The target is a Myb-like domain-containing protein from Kwoniella, or possibly one domain of it: MPPKREQLSSSPERDLKPFIEKKKKVAGSPSKTKTSWTTTEEIKFRDGINAIVKKHLWNELKNDPELVKRGSNGVAQHWIAMYKKM

The starting binder is an antibody Fv: VH: QVQLVQSGAEVKKPGASVKVSCRASGYDIEFYSVSWVRQAPGQGLEWMGWIEAFFGVTDYSQKLQGRVTMTTDTSTNTVYMELRTLQSDDTAVYYCARVPVEEEDDDYADTLDVWGQGTTVTVSS VL: DVVMTQSPLSLPVTLGQPASISCRSSQSLLNYNGNTSLNWFQQGPGQSPRRLIYKVSNRASGVPDRFSGSGSGTDFTLKISRVEAEDVGVYYCMQTSHSPYTFGGGTKVEIK

Computed backbone of the complex, before any changes:
């Protein structure tokens, strides 16, 4: 099951149980209090995406017959423009 | 303001290597490409190659392939060009020049907007 | 490699008069995105090159409006409407549409 926005932890400590059983839903089970991401958390998340892009994006795109024409510099510049707006 | 400041003049013997530095200020080198261009005495400009620092991609002129290496050091905001196995016809002024960030992707076209002051490399026996 | 041919090689001009420099490429400089990657630089005596024009006709910041660029495909022109003393030096065209980047041979502008 893919994590939502908060999942890609290196080592989450979790008591994971199989989803195979259907359980009757019990109202009132407290969920974690949802809080908005802090400015610091958003910056770390964005910077994490940038690190992945920097390491991998050109290798994924250099064999695309349309995007190879832009070159690594063109792809980098496009991402940098998007990143600055994030 | 954007500036590129290069290392000082070098005198080398044939067969040696030279490593020229290009320190950037006013921008992060991680987000820009840099070309190196040289000019032999009384001659025109010759493109040597570029380094795209974000992905770490280089493209060297075929004439210099195998003798040139371009690298970056983001901690000092500096780009390097090393030319090995120097010959007398490598005597030149060596320039670094920045490739700017385009305003819009549809208008992208490489250019060289800011130039370093040049580094004279003299190769003599 | 794309060969860039400038003419004339030497251009003596009188102050206040116009000057025109031609640059021709051995291949079209039209890019996939419809832009044309043709640049003009000026190198004053003892100085680093500085950019004058990019994408054929766009003037770089701080470049006086007496400089203009034009052309398309393989034929390009730099014009100086009224030459001033500070305009002396060598002018280079450069293409960045094709690797390797290549420069024209230069045009030396001097005051006669």
């Amino acid at each position: 099951m893919p994590p939502k926005r908060e999942q890609l932890s290196s080592s989450p400590e979790r008591d994971l149980k199989p989803f195979i059983e259907k359980k009757k839903k019990v109202a009132g089970s407290p969920s974690k209090t949802k809080t908005s991401w802090t400015t610091t958390e958003e910056i770390k998340f964005r910077d994490g995406i940038n690190a992945i892009v920097k390491k991998h994006l050109w290798n994924e795109l250099k064999n695309d017959p349309e995007l190879v024409k832009r070159g690594s510099n063109g792809v980098a510049q496009h991402w940098i423009a998007m990143y600055k707006k994030m | 303001q954007v500036q590129l400041v290069q290392s000082g003049a070098e005198v080398k013997k044939p067969g040696a290597s030279v490593k020229v530095s290009c320190r950037a200020s006013g921008y992060d080198i991680e987000f820009y490409s840099v070309s190196w261009v040289r000019q032999a005495p009384g001659q025109g400009l010759e493109w040597m190659g570029w380094i795209e620092a974000f992905f770490g991609v280089t493209d060297y002129s075929q004439k210099l392939q195998g003798r040139v290496t371009m690298t970056t050091d983001t901690s000092t905001n500096t780009v390097y060009m090393e030319l090995r196995t120097l010959q007398s016809d490598d005597t030149a002024v060596y320039y670094c020049a920045r490739v700017p960030v385009e305003e819009e992707d549809d208008d992208y076209a490489d250019t060289l907007d800011v130039w370093g002051q040049g580094t004279t490399v003299t190769v003599s026996s | 490699d794309v060969v860039m041919t400038q003419s004339p090689l030497s251009l003596p001009v009188t102050l206040g008069q116009p000057a025109s420099i031609s640059c021709r490429s051995s291949q079209s400089l039209l890019n996939y995105n419809g832009n044309t990657s043709l640049n003009w630089f000026q190198q004053g005596p003892g100085q680093s090159p500085r950019r004058l024009i990019y994408k054929v006709s766009n003037r770089a910041s701080g470049v006086p409006d007496r400089f203009s660029g034009s052309g398309s495909g393989t034929d390009f022109t730099l014009k100086i409407s009224r030459v001033e003393a500070e305009d002396v030096g060598v002018y280079y065209c450069m293409q960045t549409s094709h690797s390797p980047y290549t420069f024209g041979g230069g045009t030396k502008v001097e005051i006669k």

The site is largely helical. VH Phe54 and Phe55 lie against a patch that includes target Val53, Leu57, Trp58 and Trp79, while other loop residues hydrogen-bond to target Arg70, Asn73, Gln77 and His78. Numbering is sequential along each chain, and residues without a VH or VL label belong to the target.

Every structure and binding effect described here is computed rather than measured. Each mutant is compared with the parent sequence, meaning the best design so far.

## Mutant 1

VH Phe54 rests on Asn50, Val53, Lys54, Ala76 and Trp79, and VH Phe55 on Lys54, Leu57, Trp58, Ser72, Val75 and Ala76. VL Tyr32 hydrogen-bonds to Arg70. Which way do VH p.Phe54Leu, VH p.Phe55Leu and VL p.Tyr32Leu shift affinity?

Sharply downward, the prediction says, and no reliable pose emerges. Leucine may be too small to replace these rings, though the three swaps cannot be separated.

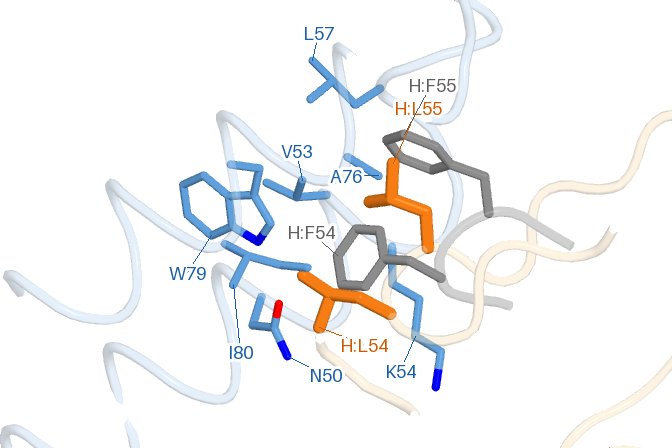
VH p.Phe54Leu and p.Phe55Leu near Val53, Leu57 and Trp79, with old side chains gray, new ones orange and target residues blue. Here and below, any dashes link polar atoms that lie close in one sampled model; only those that persist from model to model count as bonds in the text.

## Mutant 2

VH Asp105 hydrogen-bonds to His78. How does VH p.Asp105Glu change affinity?

Predicted affinity stays about level, so the parent sequence stands. The pose shifts and the longer acid only grazes Arg70, suggesting that the His78 bond is dispensable.

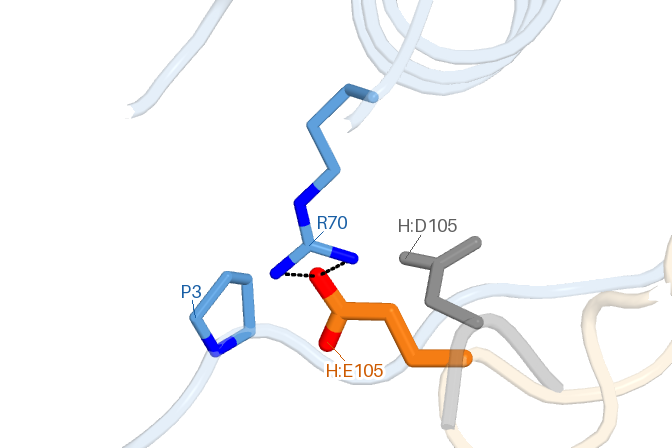
VH p.Asp105Glu near Pro3 and Arg70, with the old binder laid onto the new pose.

## Mutant 3

VH Phe54 sits against Val53, Trp79 and their neighbors. If we introduce VH p.Phe54Trp, should the binder improve?

No, expect a decline. The docking becomes uncertain, perhaps because the larger indole fits poorly where a phenyl ring sat.

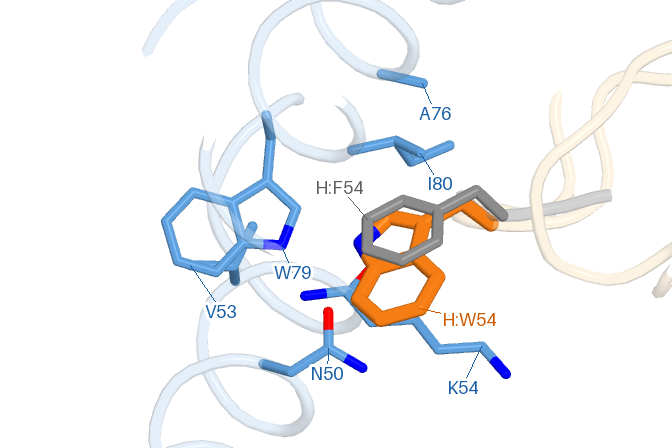
VH p.Phe54Trp overlaid on the earlier pose, near Val53, Ala76 and Trp79.

## Mutant 4

VH Ser33 and VH Tyr108 both hydrogen-bond to Asn73, while VH Pro100 has no steady contact. Is a mutant with VH p.Ser33Gln, p.Pro100Val and p.Tyr108Asp worth pursuing?

No, it is predicted to bind worse, and it finds no dependable pose. Changing two partners of Asn73 at once may be the cost.

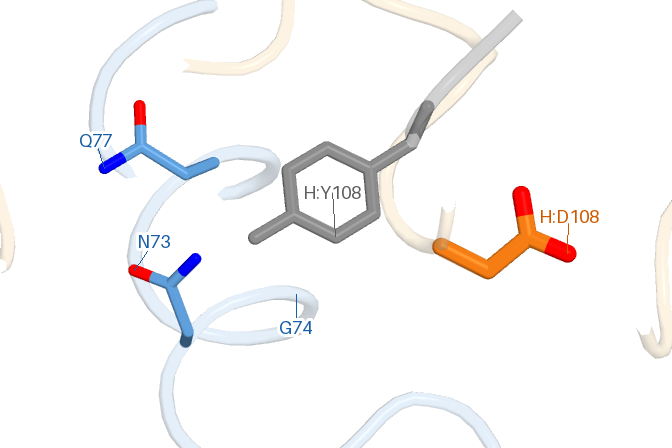
VH p.Tyr108Asp overlaid on the earlier pose, near Asn73, Gly74 and Gln77.

## Mutant 5

VH Phe55 covers Leu57, Trp58 and Val75, among others. Would you expect VH p.Phe55Ile to loosen the binder's hold?

Yes, the modelled hold is far looser, with no settled pose. Isoleucine is also hydrophobic, so this spot probably needs the shape and reach of the flat ring.

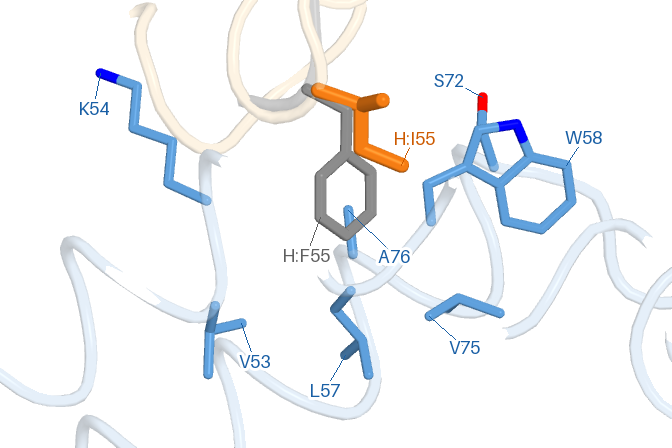
VH p.Phe55Ile overlaid on the earlier pose, near Leu57, Trp58 and Val75.

## Mutant 6

VH Phe31 touches Ile80 and makes a backbone hydrogen bond to Gln77, VH Phe54 lies against Trp79, and VH Val57 meets Ser72. Would a mutant with VH p.Phe31His, p.Phe54Leu and p.Val57Phe be preferred?

No, the parent sequence is predicted to bind far better. The mutant cannot be placed with confidence. Losing the VH Phe54 ring is a plausible cause, but it is not tested alone.

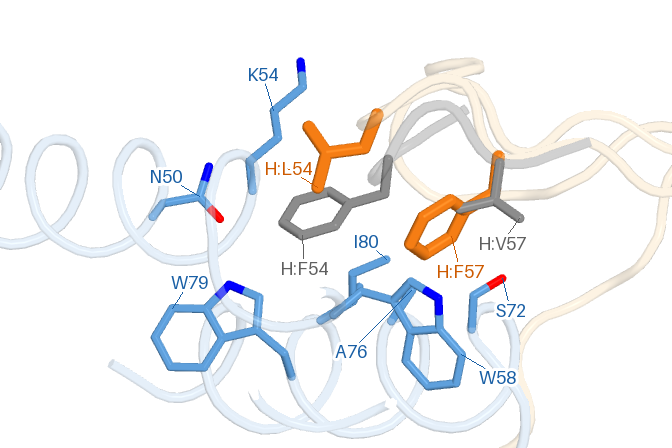
VH p.Phe54Leu and p.Val57Phe overlaid on the earlier pose, near Trp58, Ser72 and Trp79.

## Mutant 7

VH Tyr32 only brushes Gln77. In which direction does VH p.Tyr32Trp move affinity?

Neither; it is likely unchanged, and the swap is dropped. The pose moves, but tryptophan also just brushes Gln77, so its extra surface seems to go unused.

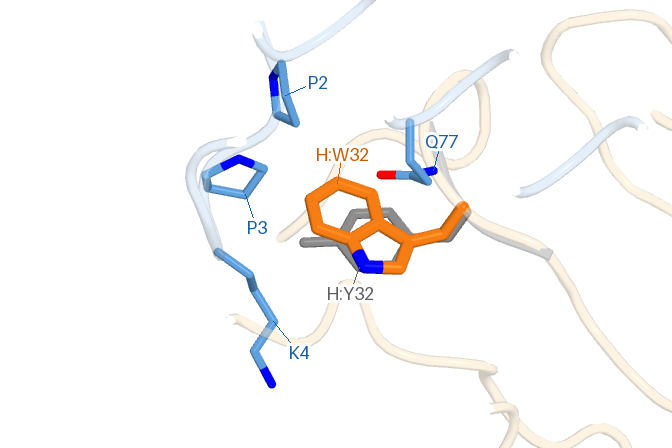
VH p.Tyr32Trp near Pro3, Lys4 and Gln77, with the old binder laid onto the new pose.

## Mutant 8

VH Phe31 leans on Ile80, its backbone bonded to Gln77. What does VH p.Phe31Glu do to affinity?

It is predicted to raise it, and this mutant becomes the parent sequence. Glutamate keeps the Ile80 contact and forms a salt bridge with Lys84, a pairing unavailable to phenylalanine that probably explains the gain.

As the pose shifts, the Gln77 bond goes and VH Glu30 stops packing against Lys54. VH Ser33 gains a backbone bond to Asn73, and VH Glu52 settles against Ser72.

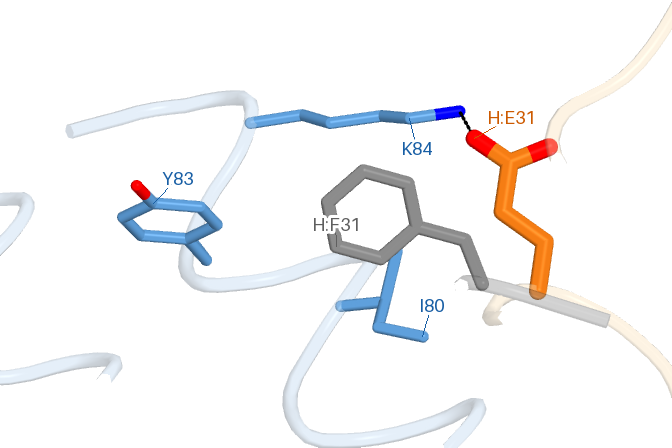
VH p.Phe31Glu near Ile80, Tyr83 and Lys84.

## Mutant 9

VH Glu52 now hydrogen-bonds to Ser72 and touches Asn73, VH Tyr108 rests on Gly74, and VH Asp110 skims Asn73. Should VH p.Glu52Leu, p.Tyr108Phe and p.Asp110Gln improve the binder?

Yes, improvement is expected, and all three carry forward. VH Leu52 lies against Ser72, Asn73 and now Ala76. VH Phe108 and VH Gln110 make only glancing contact with Lys69 and Asn73 respectively, and VH Ser33 loses its backbone bond. Leucine may be easier to bury here than a charged acid, but no swap can take sole credit.

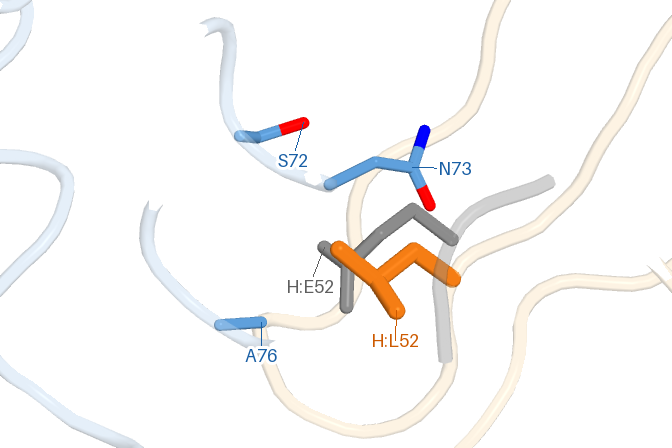
VH p.Glu52Leu near Ser72, Asn73 and Ala76.

## Mutant 10

VH Asp28 and VH Asp106 make no lasting contact, while VH Phe55 spans the patch around Leu57 and Trp58. Are VH p.Asp28Gly, p.Phe55Asn and p.Asp106Pro worth pursuing?

No, computed binding is far worse, and no convincing complex forms. Small, polar asparagine probably cannot cover the patch, though glycine and proline could also disturb their loops.

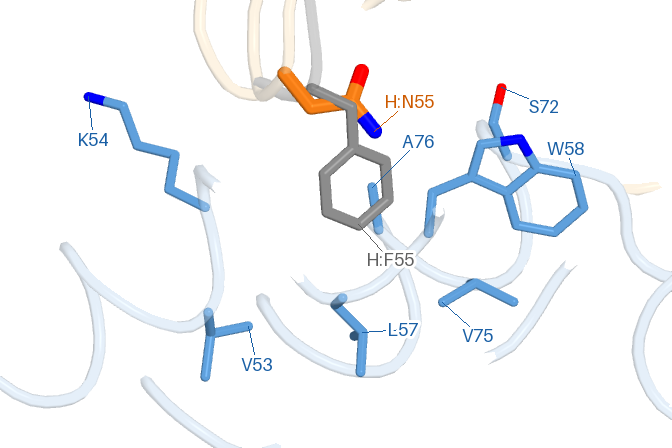
VH p.Phe55Asn near Leu57, Trp58 and Val75.

## Mutant 11

VH Tyr27 has no steady partner, VH Phe54 contacts Val53, Lys54, Ala76, Trp79 and Ile80, and VH Pro100 grazes Gln77. Would VH p.Tyr27Trp, p.Phe54Glu and p.Pro100His loosen the hold?

Yes, the predicted hold weakens greatly, and the pose is unresolved. A charge among mostly nonpolar neighbors makes VH Glu54 the likeliest cause, although the other swaps may contribute.

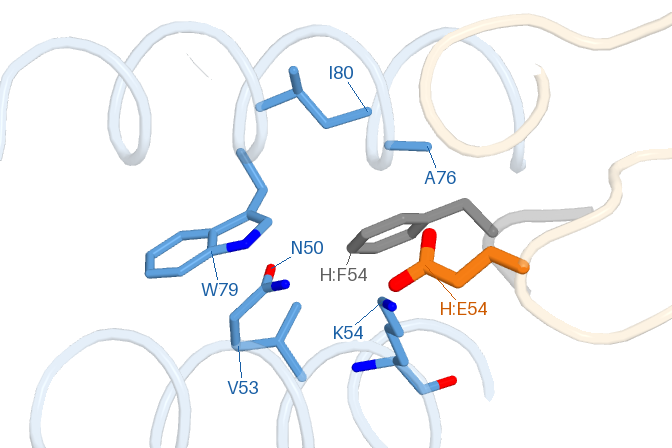
VH p.Phe54Glu overlaid on the earlier pose, near Val53, Trp79 and Ile80.

## Mutant 12

VH Ile29 and VH Asp106 have no consistent target contact, and VH Pro100 just reaches Gln77. Would a mutant with VH p.Ile29Val, p.Pro100Val and p.Asp106Thr be preferred?

Yes, it is predicted to bind better and becomes the parent sequence. The swapped residues gain no contacts themselves, but the pose shifts. VH Glu103 forms a salt bridge with Arg70, VH Gln110 hydrogen-bonds to Asn73 and VH Tyr32 presses on Gln77, while VH Val57 leaves Ser72. The benefit looks indirect, perhaps through a reshaped CDR-H3.

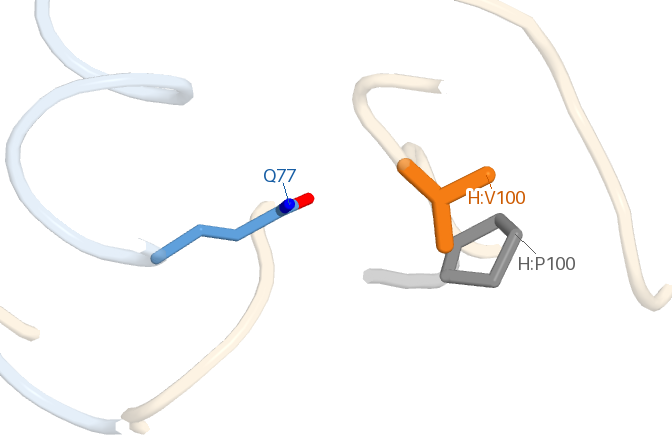
VH p.Pro100Val near Gln77.

## Mutant 13

VH Glu31 pairs with Lys84 and touches Ile80, VH Glu103 pairs with Arg70, and VH Phe108 lies on Lys69 and Arg70. Which way do VH p.Glu31Leu, p.Glu103Asn and p.Phe108Gln shift affinity?

Downward; affinity likely drops. VH Leu31 keeps Ile80 and bonds to Gln77 through its backbone, but both salt bridges vanish and VH Gln108 retains only Arg70. In the shifted pose, VH Phe54 loses Asn50 and Ala76, and VH Val101 loses its backbone bond to Gln77. The missing charge pairs plausibly account for part of the drop.

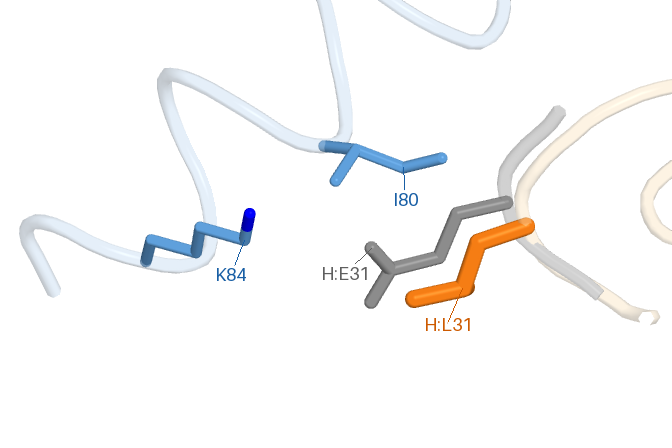
VH p.Glu31Leu near Ile80 and Lys84.

## Mutant 14

VH Phe54 now contacts Asn50, Val53, Lys54, Ala76, Trp79 and Ile80. How does VH p.Phe54Trp change affinity in this parent sequence?

It probably lowers it here too. Tryptophan keeps most of those contacts, but both it and VH Phe55 lose Val53. The bulkier ring seems to spoil the fit of the pair.

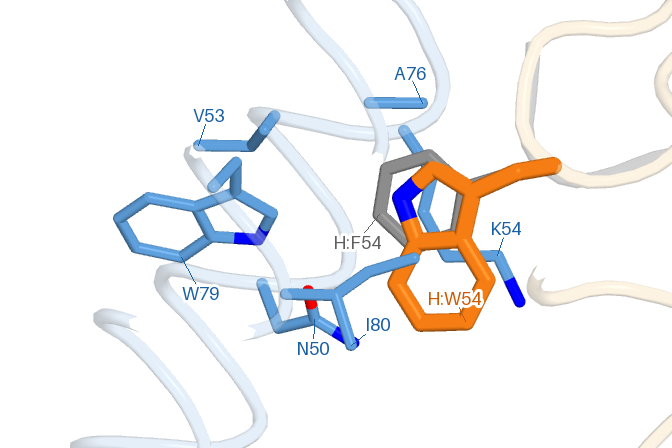
VH p.Phe54Trp near Val53, Trp79 and Ile80.

## Mutant 15

VH Tyr32 rests on Gln77, VH Ser33 hydrogen-bonds to Asn73, and VH Phe55 sits against Leu57, Trp58 and Val75. Should VH p.Tyr32Gln, p.Ser33Leu and p.Phe55Tyr bring an improvement?

No, expect a steep decline, with no trustworthy pose. Leucine cannot make serine's side-chain bond, and tyrosine's hydroxyl may not suit the nonpolar patch, but neither effect is isolated.

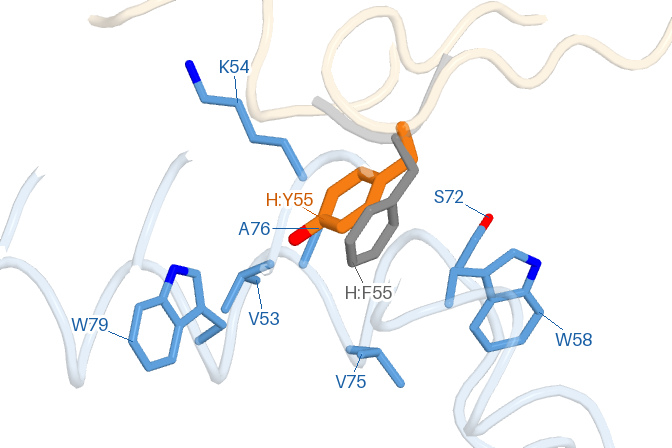
VH p.Phe55Tyr overlaid on the earlier pose, near Val53, Trp58 and Val75.

## Mutant 16

VH Phe54 lies beside Lys54 and Trp79, VH Phe108 meets Lys69 and Arg70, and VH Gln110 bonds to Asn73. Is a mutant with VH p.Phe54Arg, p.Phe108Leu and p.Gln110Thr worth pursuing?

No, modelled binding is much weaker and its placement is unclear. Arginine would bring positive charge to a greasy spot beside Lys54, and the other two side chains may fall short of their partners.

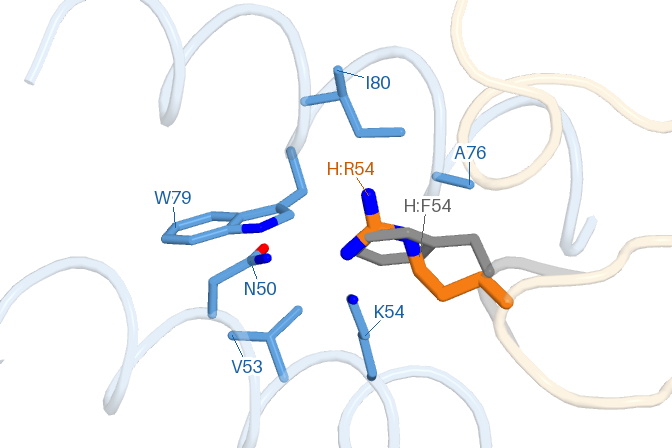
VH p.Phe54Arg overlaid on the earlier pose, near Val53, Lys54 and Trp79.

## Mutant 17

VH Tyr32 sits against Gln77. Would you expect VH p.Tyr32Arg to loosen the hold?

No, the predicted hold is about the same, so the parent sequence stays. Arginine hardly reaches Gln77, suggesting that this contact adds little.

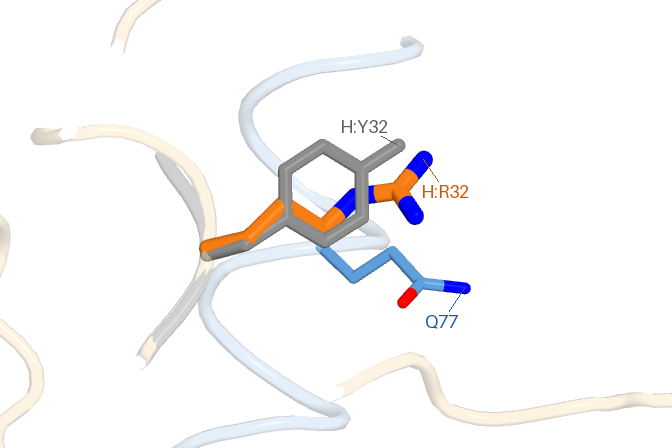
VH p.Tyr32Arg near Gln77.

## What the target wants

The best design is mutant 12, which carries VH p.Ile29Val, p.Phe31Glu, p.Glu52Leu, p.Pro100Val, p.Asp106Thr, p.Tyr108Phe and p.Asp110Gln. It is predicted to bind far better than the start, with moderate confidence in its interface: VH: QVQLVQSGAEVKKPGASVKVSCRASGYDVEEYSVSWVRQAPGQGLEWMGWILAFFGVTDYSQKLQGRVTMTTDTSTNTVYMELRTLQSDDTAVYYCARVVVEEEDTDFAQTLDVWGQGTTVTVSS VL: DVVMTQSPLSLPVTLGQPASISCRSSQSLLNYNGNTSLNWFQQGPGQSPRRLIYKVSNRASGVPDRFSGSGSGTDFTLKISRVEAEDVGVYYCMQTSHSPYTFGGGTKVEIK

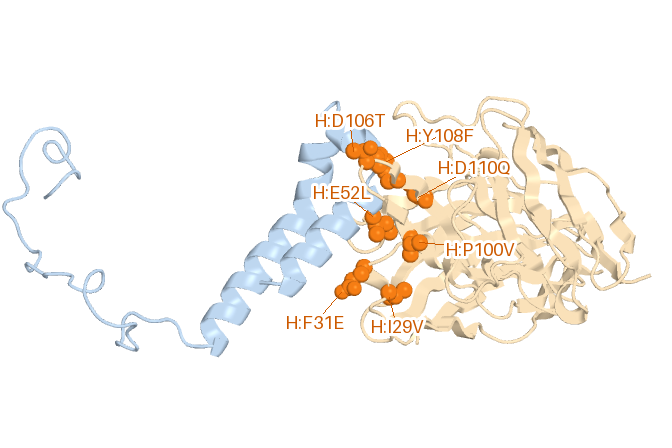
The final complex, with the target pale blue, the binder pale orange and the changed side chains as orange spheres.

The predictions favor phenylalanine at VH 54 and 55, covering the patch around Val53, Leu57, Trp58 and Trp79. Every mutant that alters either ring fares worse, though only tryptophan at 54 and isoleucine at 55 are tested alone.

Around that core, they favor acids facing the target's basic residues: VH Glu30 with Lys54, VH Glu103 with Arg70 and, best supported, VH Glu31 with Lys84. Asn73 takes hydrogen bonds from VH Ser33 and VH Gln110, with nonpolar VH Leu52 and VH Val101 alongside. VH Phe108, VL Tyr32 and VL Asn33 rest against Lys69.

VH 32 tolerates tryptophan or arginine, and VH 105 glutamate, without predicted gain. The changes to avoid, by these predictions, are resizing either central ring, making it polar or charged, and stripping away the surrounding salt bridges.